# Tuning an antibody Fv against a YdaS family helix-turn-helix protein

An arginine on a loop of the target, a YdaS family helix-turn-helix protein from Terasakiella, meets both chains of this antibody Fv at once. Its long stem offers a packing surface, and its tip carries a positive charge. All structures and binding effects described here are computed, not measured.

Target sequence: MNDHLKEQAQQALKKALEPRGMKAAVSRAVGITIAAVSKWPVCPDEHVATVENVTGVSRQVLRPDLAEIFGKPPSAAE

Starting Fv: VH: EVKLEESGGGLVQPGGSMKLSCAASGFTFSKHIMDWVRQSPEKGLEWVAEIINEKSPGAIHYAESVKGRFTVSRDDSKSSVYLQMNSLRAEDTGIYYCSGDGFEYWGQGTLVTVSA VL: QVVLTQSPGIMSASPGEKVTITCSASSSIDEVYWFQQKPGTSPKLWIYSTSKLESGVPARFRGSGSGTSYSLTISRMEAEDAATYYCQQTGALPITFGGGTKLEIK

The two are predicted to dock like this:
């Protein structure tokens, strides 16, 4: 991940978790502590879908580095 | 100045239904977690339901005591949150508060009395 | 569920006294919130994230603790501090409150 995309991902996560109580909501859904969520430098690959589902912030915004790789979001059970 | 105003409370018989509303102003409603909390002399403060956003199915949670009977919803275009209460019981009696922004803001409460 | 037990249930303090209210969790949690409630009014957020005072809360209030043991302390009781105080946890579902501590002025 280049420095520009890393900075974007860091800012996106910071904004997604900014509302009061959002870190707690994410920590419950992921199954880790609030302290652990607070230490994330970017949204972890394995939790992007969960964080999107809780916060309403899209995976392409949370991880712009992965959005360029995918081109499209993965199909759910369509 | 943030304001939350609950409405829709009153007297209802056991087994009945009631819908509470909470109108918000003075903050960006769509960004904020909204909760319902009730208060009674017997149980004190009891969390009822939470709705994190309008879009995500993982954004809604209920206390076990109300699951399957109560439905929380929100309409961000109207800055409002709702609580549909069905199959009401005497133990649902209490003051119902709308709380916003992770419990930072509270309305005045609306009284729900479930009595035969 | 995480049960929060507050102690004492009721207490009185004279002006200028140090007051300590405790909140004990049935299992380890990351943080608690504290709410102040006066008769006929709704709860007010008072302390968030264990130790951070909400805007407008007097500096004589202090929150502390970790794990299963948390407290709210008033360094010097004032008459306006008479209220019921509730702790809350939001780190586990269901979200739970303590039973409250009614603080009275002597």
């Amino acid at each position: 991940m280049n420095d520009h995309l890393k900075e974007q991902a860091q800012q996106a996560l910071k904004k997604a978790l900014e509302p009061r109580g959002m870190k707690a909501a994410v920590s419950r859904a992921v199954g880790i502590t609030i302290a652990a969520v607070s230490k994330w430098p970017v949204c972890p690959d394995e939790h992007v879908a969960t964080v999107e589902n809780v916060t309403g912030v899209s995976r392409q915004v949370l991880r712009p580095d992965l959005a360029e790789i995918f081109g499209k979001p993965p199909s759910a059970a369509e | 100045e943030v304001k939350l105003e609950e409405s829709g409370g009153g007297l209802v018989q056991p087994g009945g239904s009631m819908k509470l509303s909470c109108a918000a102003s003075g903050f960006t409603f769509s960004k904020h977690i909204m909760d319902w909390v009730r208060q009674s002399p017997e149980k004190g403060l009891e969390w009822v339901a939470e709705i994190i956003n309008e879009k995500s199915p993982g954004a809604i949670h209920y206390a076990e005591s109300v699951k399957g009977r109560f439905t929380v919803s929100r309409d961000d275009s109207k800055s409002s949150v709702y609580l549909q209460m069905n199959s009401l019981r005497a133990e649902d009696t209490g003051i119902y508060y709308c709380s916003g922004d992770g419990f930072e803001y509270w309305g005045q409460g609306t009284l729900v009395t479930v009595s035969a | 569920q995480v049960v929060l037990t507050q102690s004492p249930g009721i207490m009185s303090a004279s002006p200028g006294e140090k007051v300590t209210i405790t909140c004990s969790a049935s299992s380890s949690i990351d943080e608690v919130y504290w709410f102040q409630q006066k008769p006929g009014t709704s709860p007010k957020l008072w302390i968030y994230s264990t130790s951070k005072l909400e805007s407008g809360v007097p500096a004589r209030f202090r929150g502390s603790g970790s794990g299963t043991s948390y407290s709210l302390t008033i360094s010097r009781m004032e008459a306006e501090d008479a209220a019921t105080y509730y702790c809350q946890q939001t780190g586990a579902l269901p979200i739970t409150f303590g039973g409250g501590t009614k603080l009275e002025i002597k």

HC and LC denote the heavy and light chains, numbered sequentially along each chain shown. The arginine, target R20, forms salt bridges with HC E104 and LC E54. Target R28, on a nearby helix, pairs with HC E50, while CDR-H2 lies against target N53 and V54 and CDR-L1 against target T33 to A35. Each design is built from the baseline, the best sequence so far, and compared with it.

## LC D30N, T90E and I95Q

Summary for LC D30N, T90E and I95Q: a predicted setback, so the baseline stays. In CDR-L1, LC D30 hydrogen-bonds to the backbone of target I34 and A35. Neutral asparagine loses both bonds, and neighboring LC E31 lets go of target I34. LC E90 adds packing on target A24, while LC Q95 remains peripheral. The loosened CDR-L1 is a plausible cause, though no substitution is isolated.

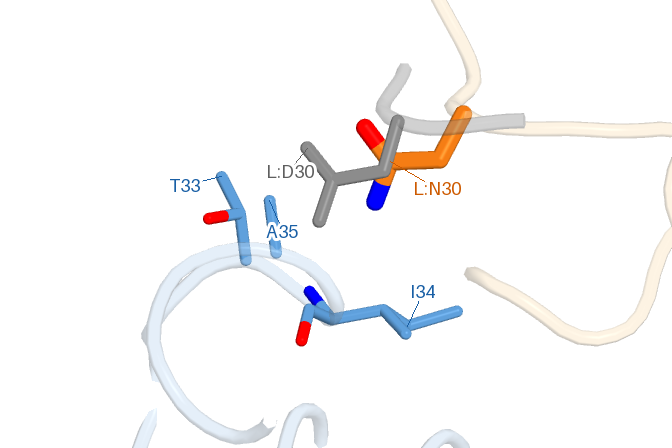
LC D30N beside target T33, I34 and A35, with the old side chain in gray, the new in orange and target residues in blue. Throughout, dashed lines are the polar contacts of just the one model drawn; only those that persist from model to model count as bonds in the text.

## HC I33V

The HC I33V variant is predicted to be a weaker binder than the baseline and is dropped. In CDR-H1, isoleucine packs against target G21 and M22. Valine, one carbon shorter, keeps no steady contact, suggesting that this hydrophobic patch needs the extra reach.

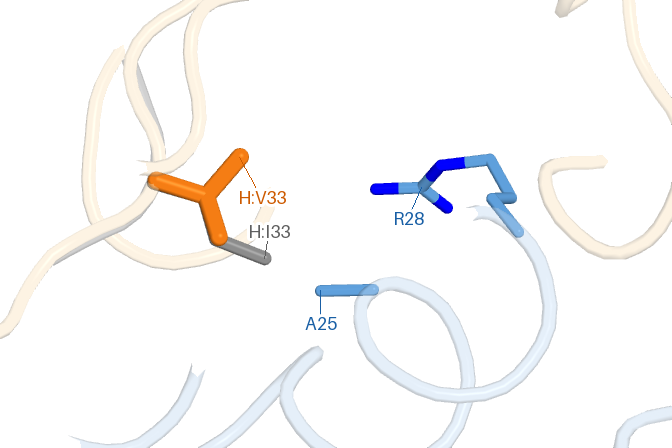
HC I33V with target A25 and R28, the old binder laid onto the new pose.

## HC N53V and E104Q, LC L93F

With HC N53V, HC E104Q and LC L93F, the modelled interface is likely worse, and the baseline stays. Valine cannot make the hydrogen bond from HC N53 to the target V54 backbone. In CDR-H3, HC Q104 still packs on target R20 but lacks the charge for a salt bridge. LC F93 rests on target R28 as leucine does. Either polar loss could contribute.

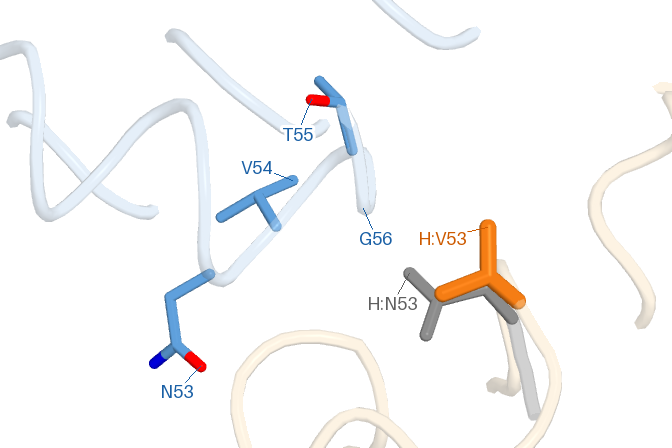
HC N53V with target N53, V54, T55 and G56.

## HC N53I and A59S

Predicted affinity after HC N53I and A59S is about unchanged, and neither is kept. HC I53 gives up the backbone hydrogen bond but packs against target T55 and G56, while HC S59 settles against target V54. New packing in CDR-H2 may offset the lost bond.

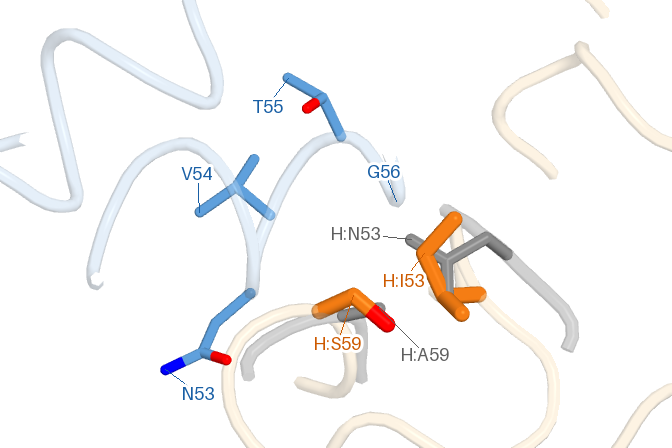
HC N53I and A59S with target N53, V54, T55 and G56.

## HC G58D and A59R, LC D30N

Summary for HC G58D, HC A59R and LC D30N: a large predicted setback, and all are discarded. The model cannot place this Fv reliably, so there are no new contacts to read. Larger, charged residues may crowd CDR-H2 where it skims target N53 and V54, and LC 30 again loses its charge.

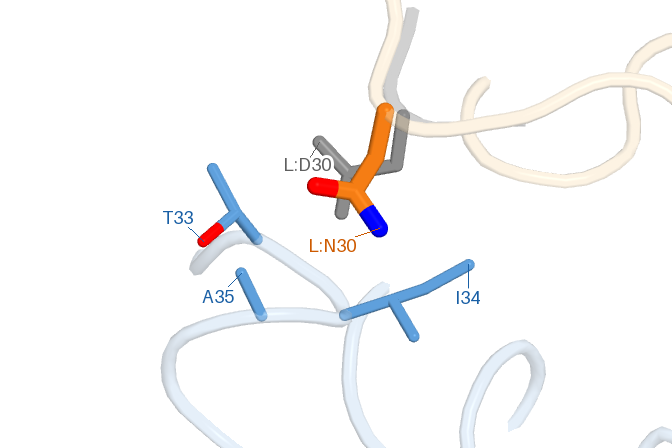
LC D30N with target T33, I34 and A35.

## HC S56R, LC D30Y and E54N

The variant with HC S56R, LC D30Y and LC E54N is predicted to bind far more weakly, so the baseline stays. No dependable pose emerges. The original residues hydrogen-bond to the target backbone at N53, I34 and A35 and form a salt bridge with target R20. Disturbing three polar sites together may be too much.

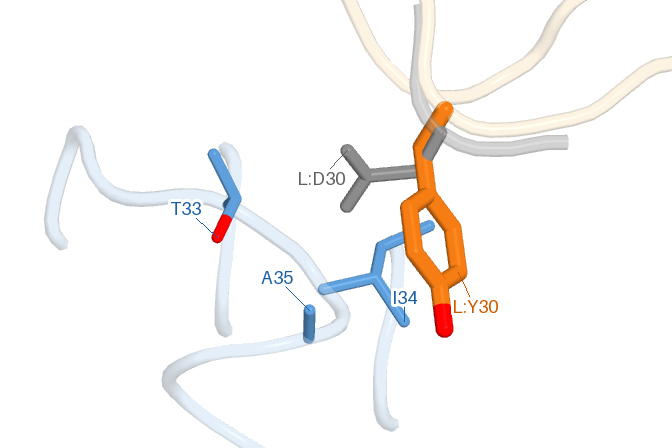
LC D30Y with target T33, I34 and A35.

## LC Y48W

For LC Y48W, the computed interface is likely on a par with the baseline, which is retained. This framework tyrosine packs against target R20, and so does tryptophan. Aromatic faces suit arginine, but the larger ring appears to add nothing.

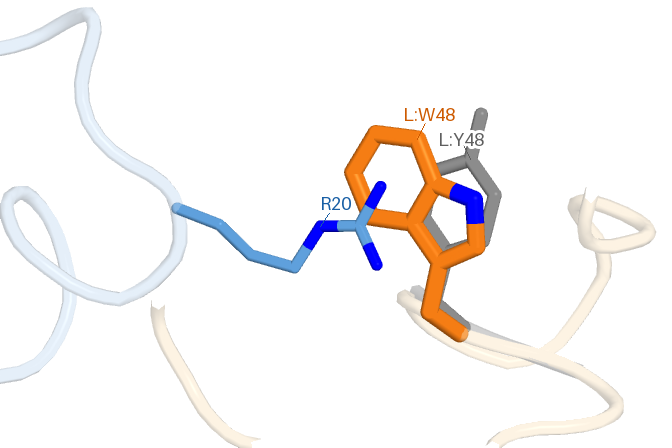
LC Y48W beside target R20.

## HC S56D

Predicted affinity after HC S56D is reduced, and serine stays. Aspartate still packs on target N53 but loses serine's hydrogen bond to that residue's backbone. The lost bond need not be the cause: the substitution also puts a negative charge near target E52, where repulsion is plausible.

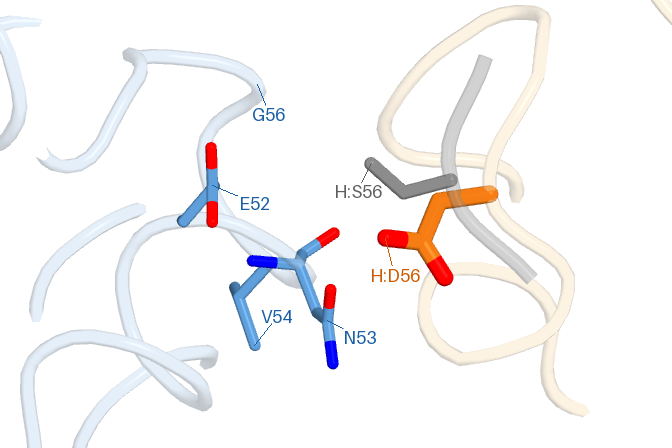
HC S56D with target E52, N53, V54 and G56.

## HC K31S and E50R, LC T90I

Summary for HC K31S, HC E50R and LC T90I: a major predicted setback, leaving the baseline in place. The complex has no trustworthy pose. HC K31 only grazes target P19, and LC T90 binds target R28 through its backbone, which isoleucine shares. Suspicion therefore falls on HC E50R, which replaces the salt-bridge partner of target R28 with a like charge.

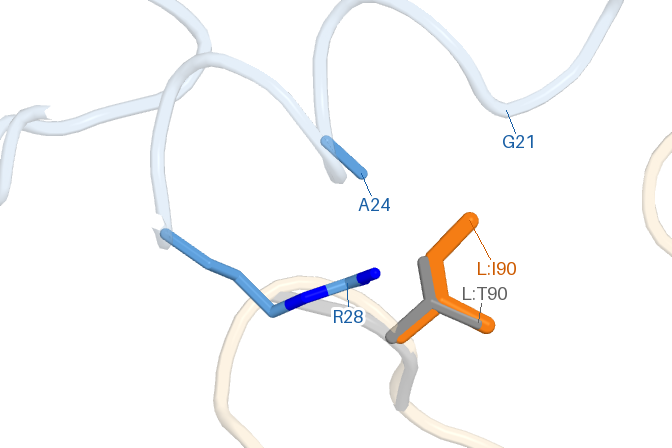
LC T90I with target G21, A24 and R28, the variant laid onto the earlier design's pose.

## HC G102L, LC D30G and T90N

Built from the baseline, the variant with HC G102L, LC D30G and LC T90N is the weaker binder in the prediction and is set aside. LC G30 loses its hold on the target, LC N90 keeps the backbone bond to target R28, and HC L102 reaches target A24.

The pose also shifts. Packing appears on target R20, A25 and R28, but HC I33 and I52 leave target M22, and HC N53 loses its bond to target V54. The new contacts apparently do not repay these losses.

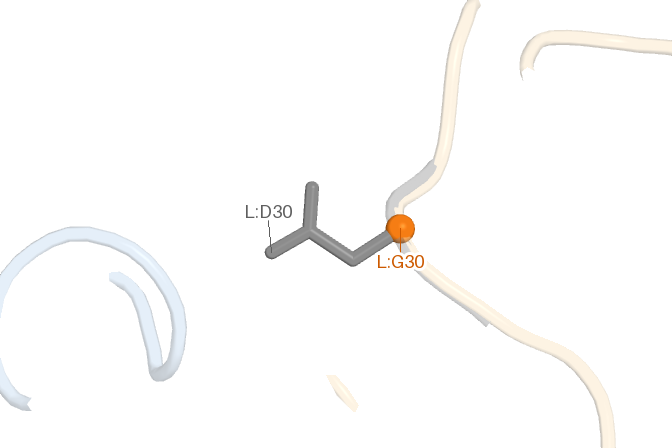
LC D30G, with the old binder laid onto the new pose and no target residue close enough to draw.

## HC G102D, LC E31L

With HC G102D and LC E31L, the predicted interface is likely poorer, and neither is kept. HC D102 packs against target R20 and G21 without forming a salt bridge, and LC L31 packs on target I34 as glutamate does. The contacts do not explain the decline.

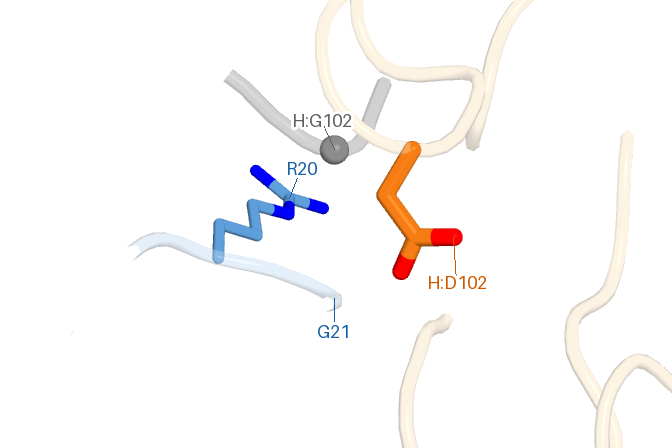
HC G102D beside target R20 and G21.

## LC Y48H and L93I

Expected affinity after LC Y48H and L93I is essentially unchanged, so the baseline stands. LC H48 keeps the packing on target R20 and adds a hydrogen bond to it. In CDR-L3, LC I93 covers target R28 much as leucine does. An extra hydrogen bond may bring little when it merely replaces one to water.

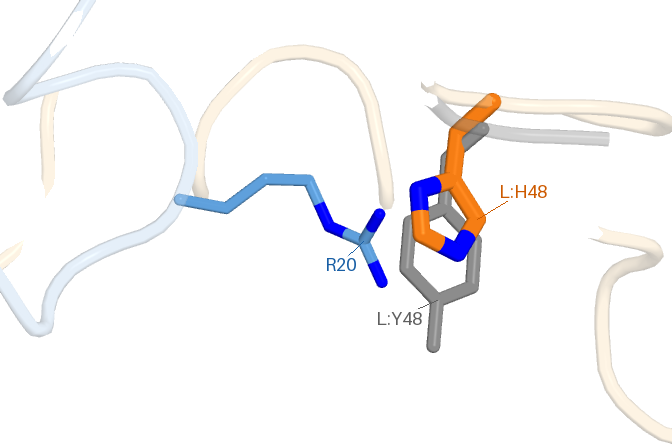
LC Y48H beside target R20.

## HC I33V, LC L93F

Summary for HC I33V and LC L93F: a large predicted setback, and the pair is dropped. No reliable pose is found. HC I33V alone already costs the packing on target G21 and M22. Phenylalanine can sit on target R28, as seen earlier, but its bulk may be harder to accommodate once that support is gone.

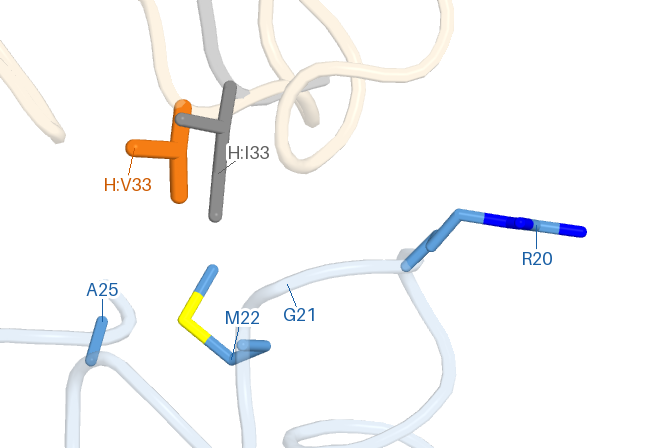
HC I33V with target R20, G21, M22 and A25.

## HC S56G

The HC S56G variant is predicted to be neither stronger nor weaker than the baseline, which stays. Glycine loses the hydrogen bond and only brushes target N53. The serine bond thus seems dispensable, which supports charge as the problem with aspartate.

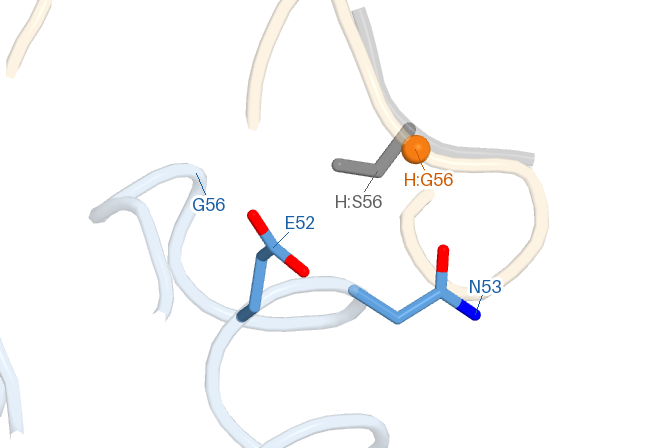
HC S56G with target E52, N53 and G56.

## HC S56Y

For HC S56Y, the modelled interface is likely better, and this design becomes the baseline. Tyrosine gives up serine's hydrogen bond but spreads its packing from target N53 to E52 and G56. Elsewhere, HC D101 gains a bond to the target R20 backbone. A broad, uncharged ring seems to suit this helix end.

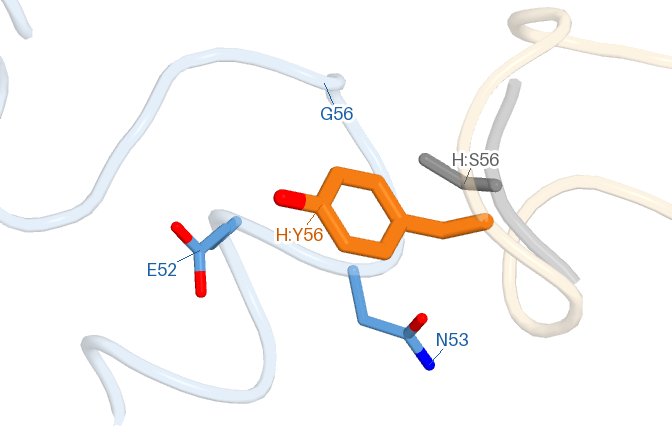
HC S56Y with target E52, N53 and G56.

## HC Y56W

Predicted affinity after HC Y56W is reduced, so tyrosine remains. Tryptophan keeps the packing on target E52 and N53 but loses target G56. Ring shape appears to matter more than size here.

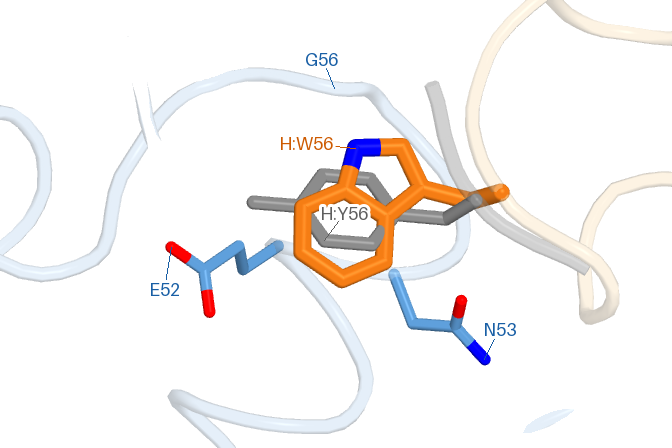
HC Y56W with target E52, N53 and G56.

## HC D101V, LC T90I

Summary for HC D101V and LC T90I: a predicted improvement, and both enter the baseline. LC I90 preserves the backbone bond to target R28 and adds hydrophobic packing on target A24. In CDR-H3, HC V101 gives up the bond to the target R20 backbone, while HC H32 gains packing on target P19. Added nonpolar contact may explain the gain, though neither substitution can be credited alone.

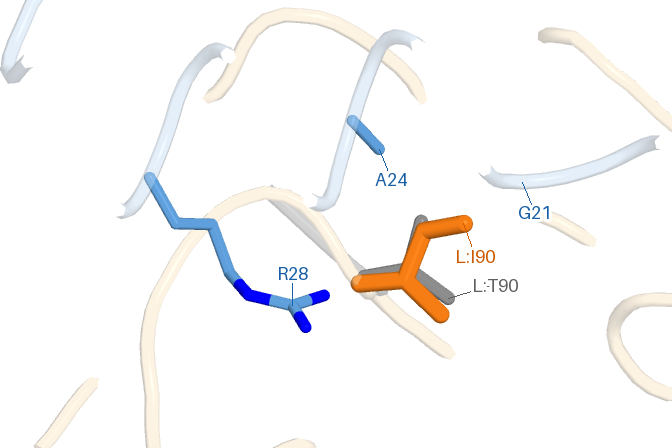
LC T90I with target G21, A24 and R28.

## HC G58A, LC D30E and Y33H

The variant with HC G58A, LC D30E and LC Y33H is predicted to be the stronger binder, and all three are kept. In the baseline, LC D30 now bonds only to the target I34 backbone. Glutamate keeps the charge, reaches farther and restores the bond to target A35. HC A58 barely meets target N53, and LC H33 loses tyrosine's faint contact with target R20. Glutamate offers the clearest explanation, but it is not tested alone.

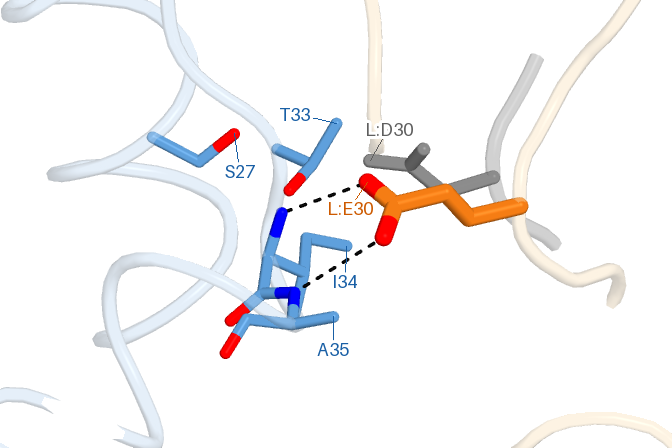
LC D30E with target S27, T33, I34 and A35.

## What this target wants from a binder

The best design carries HC S56Y, G58A and D101V with LC D30E, Y33H and T90I. It is predicted to bind far better than the starting Fv, with a confidently modelled interface.

Final Fv: VH: EVKLEESGGGLVQPGGSMKLSCAASGFTFSKHIMDWVRQSPEKGLEWVAEIINEKYPAAIHYAESVKGRFTVSRDDSKSSVYLQMNSLRAEDTGIYYCSGVGFEYWGQGTLVTVSA VL: QVVLTQSPGIMSASPGEKVTITCSASSSIEEVHWFQQKPGTSPKLWIYSTSKLESGVPARFRGSGSGTSYSLTISRMEAEDAATYYCQQIGALPITFGGGTKLEIK

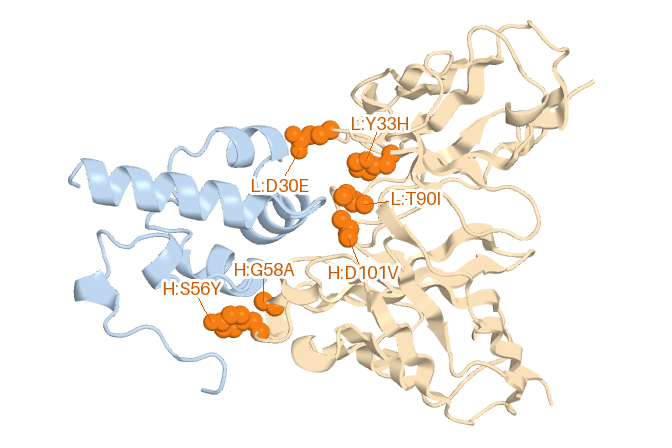
The whole final complex, with the target in pale blue, the binder in pale orange and side chains that differ from the start as orange spheres.

The predictions favor acidic partners for both target arginines: HC E104 and LC E54 for R20, and HC E50 for R28. They also favor an acid at LC 30, glutamate in the best design, facing the backbone of target I34 and A35. Every design that removes one of these charges fares worse, although always alongside other substitutions.

Around these polar contacts, the predictions favor well-fitted packing. HC I33 and I52 cover target M22, LC I90 meets target A24, and LC L93 lies on target R28. Tyrosine is the preferred residue among those tried at HC 56, spanning target E52, N53 and G56 and, in the final model, hydrogen-bonding to E52. Nearby, HC N53 and K55 bond to the target backbone. LC 48 appears tolerant of different rings.

The clearest things to avoid, by these predictions, are shortening HC I33 to valine and placing aspartate or tryptophan at HC 56. More tentatively, they disfavor a positive charge at HC 50, large charged residues at HC 58 and 59, and replacing the glycine at HC 102.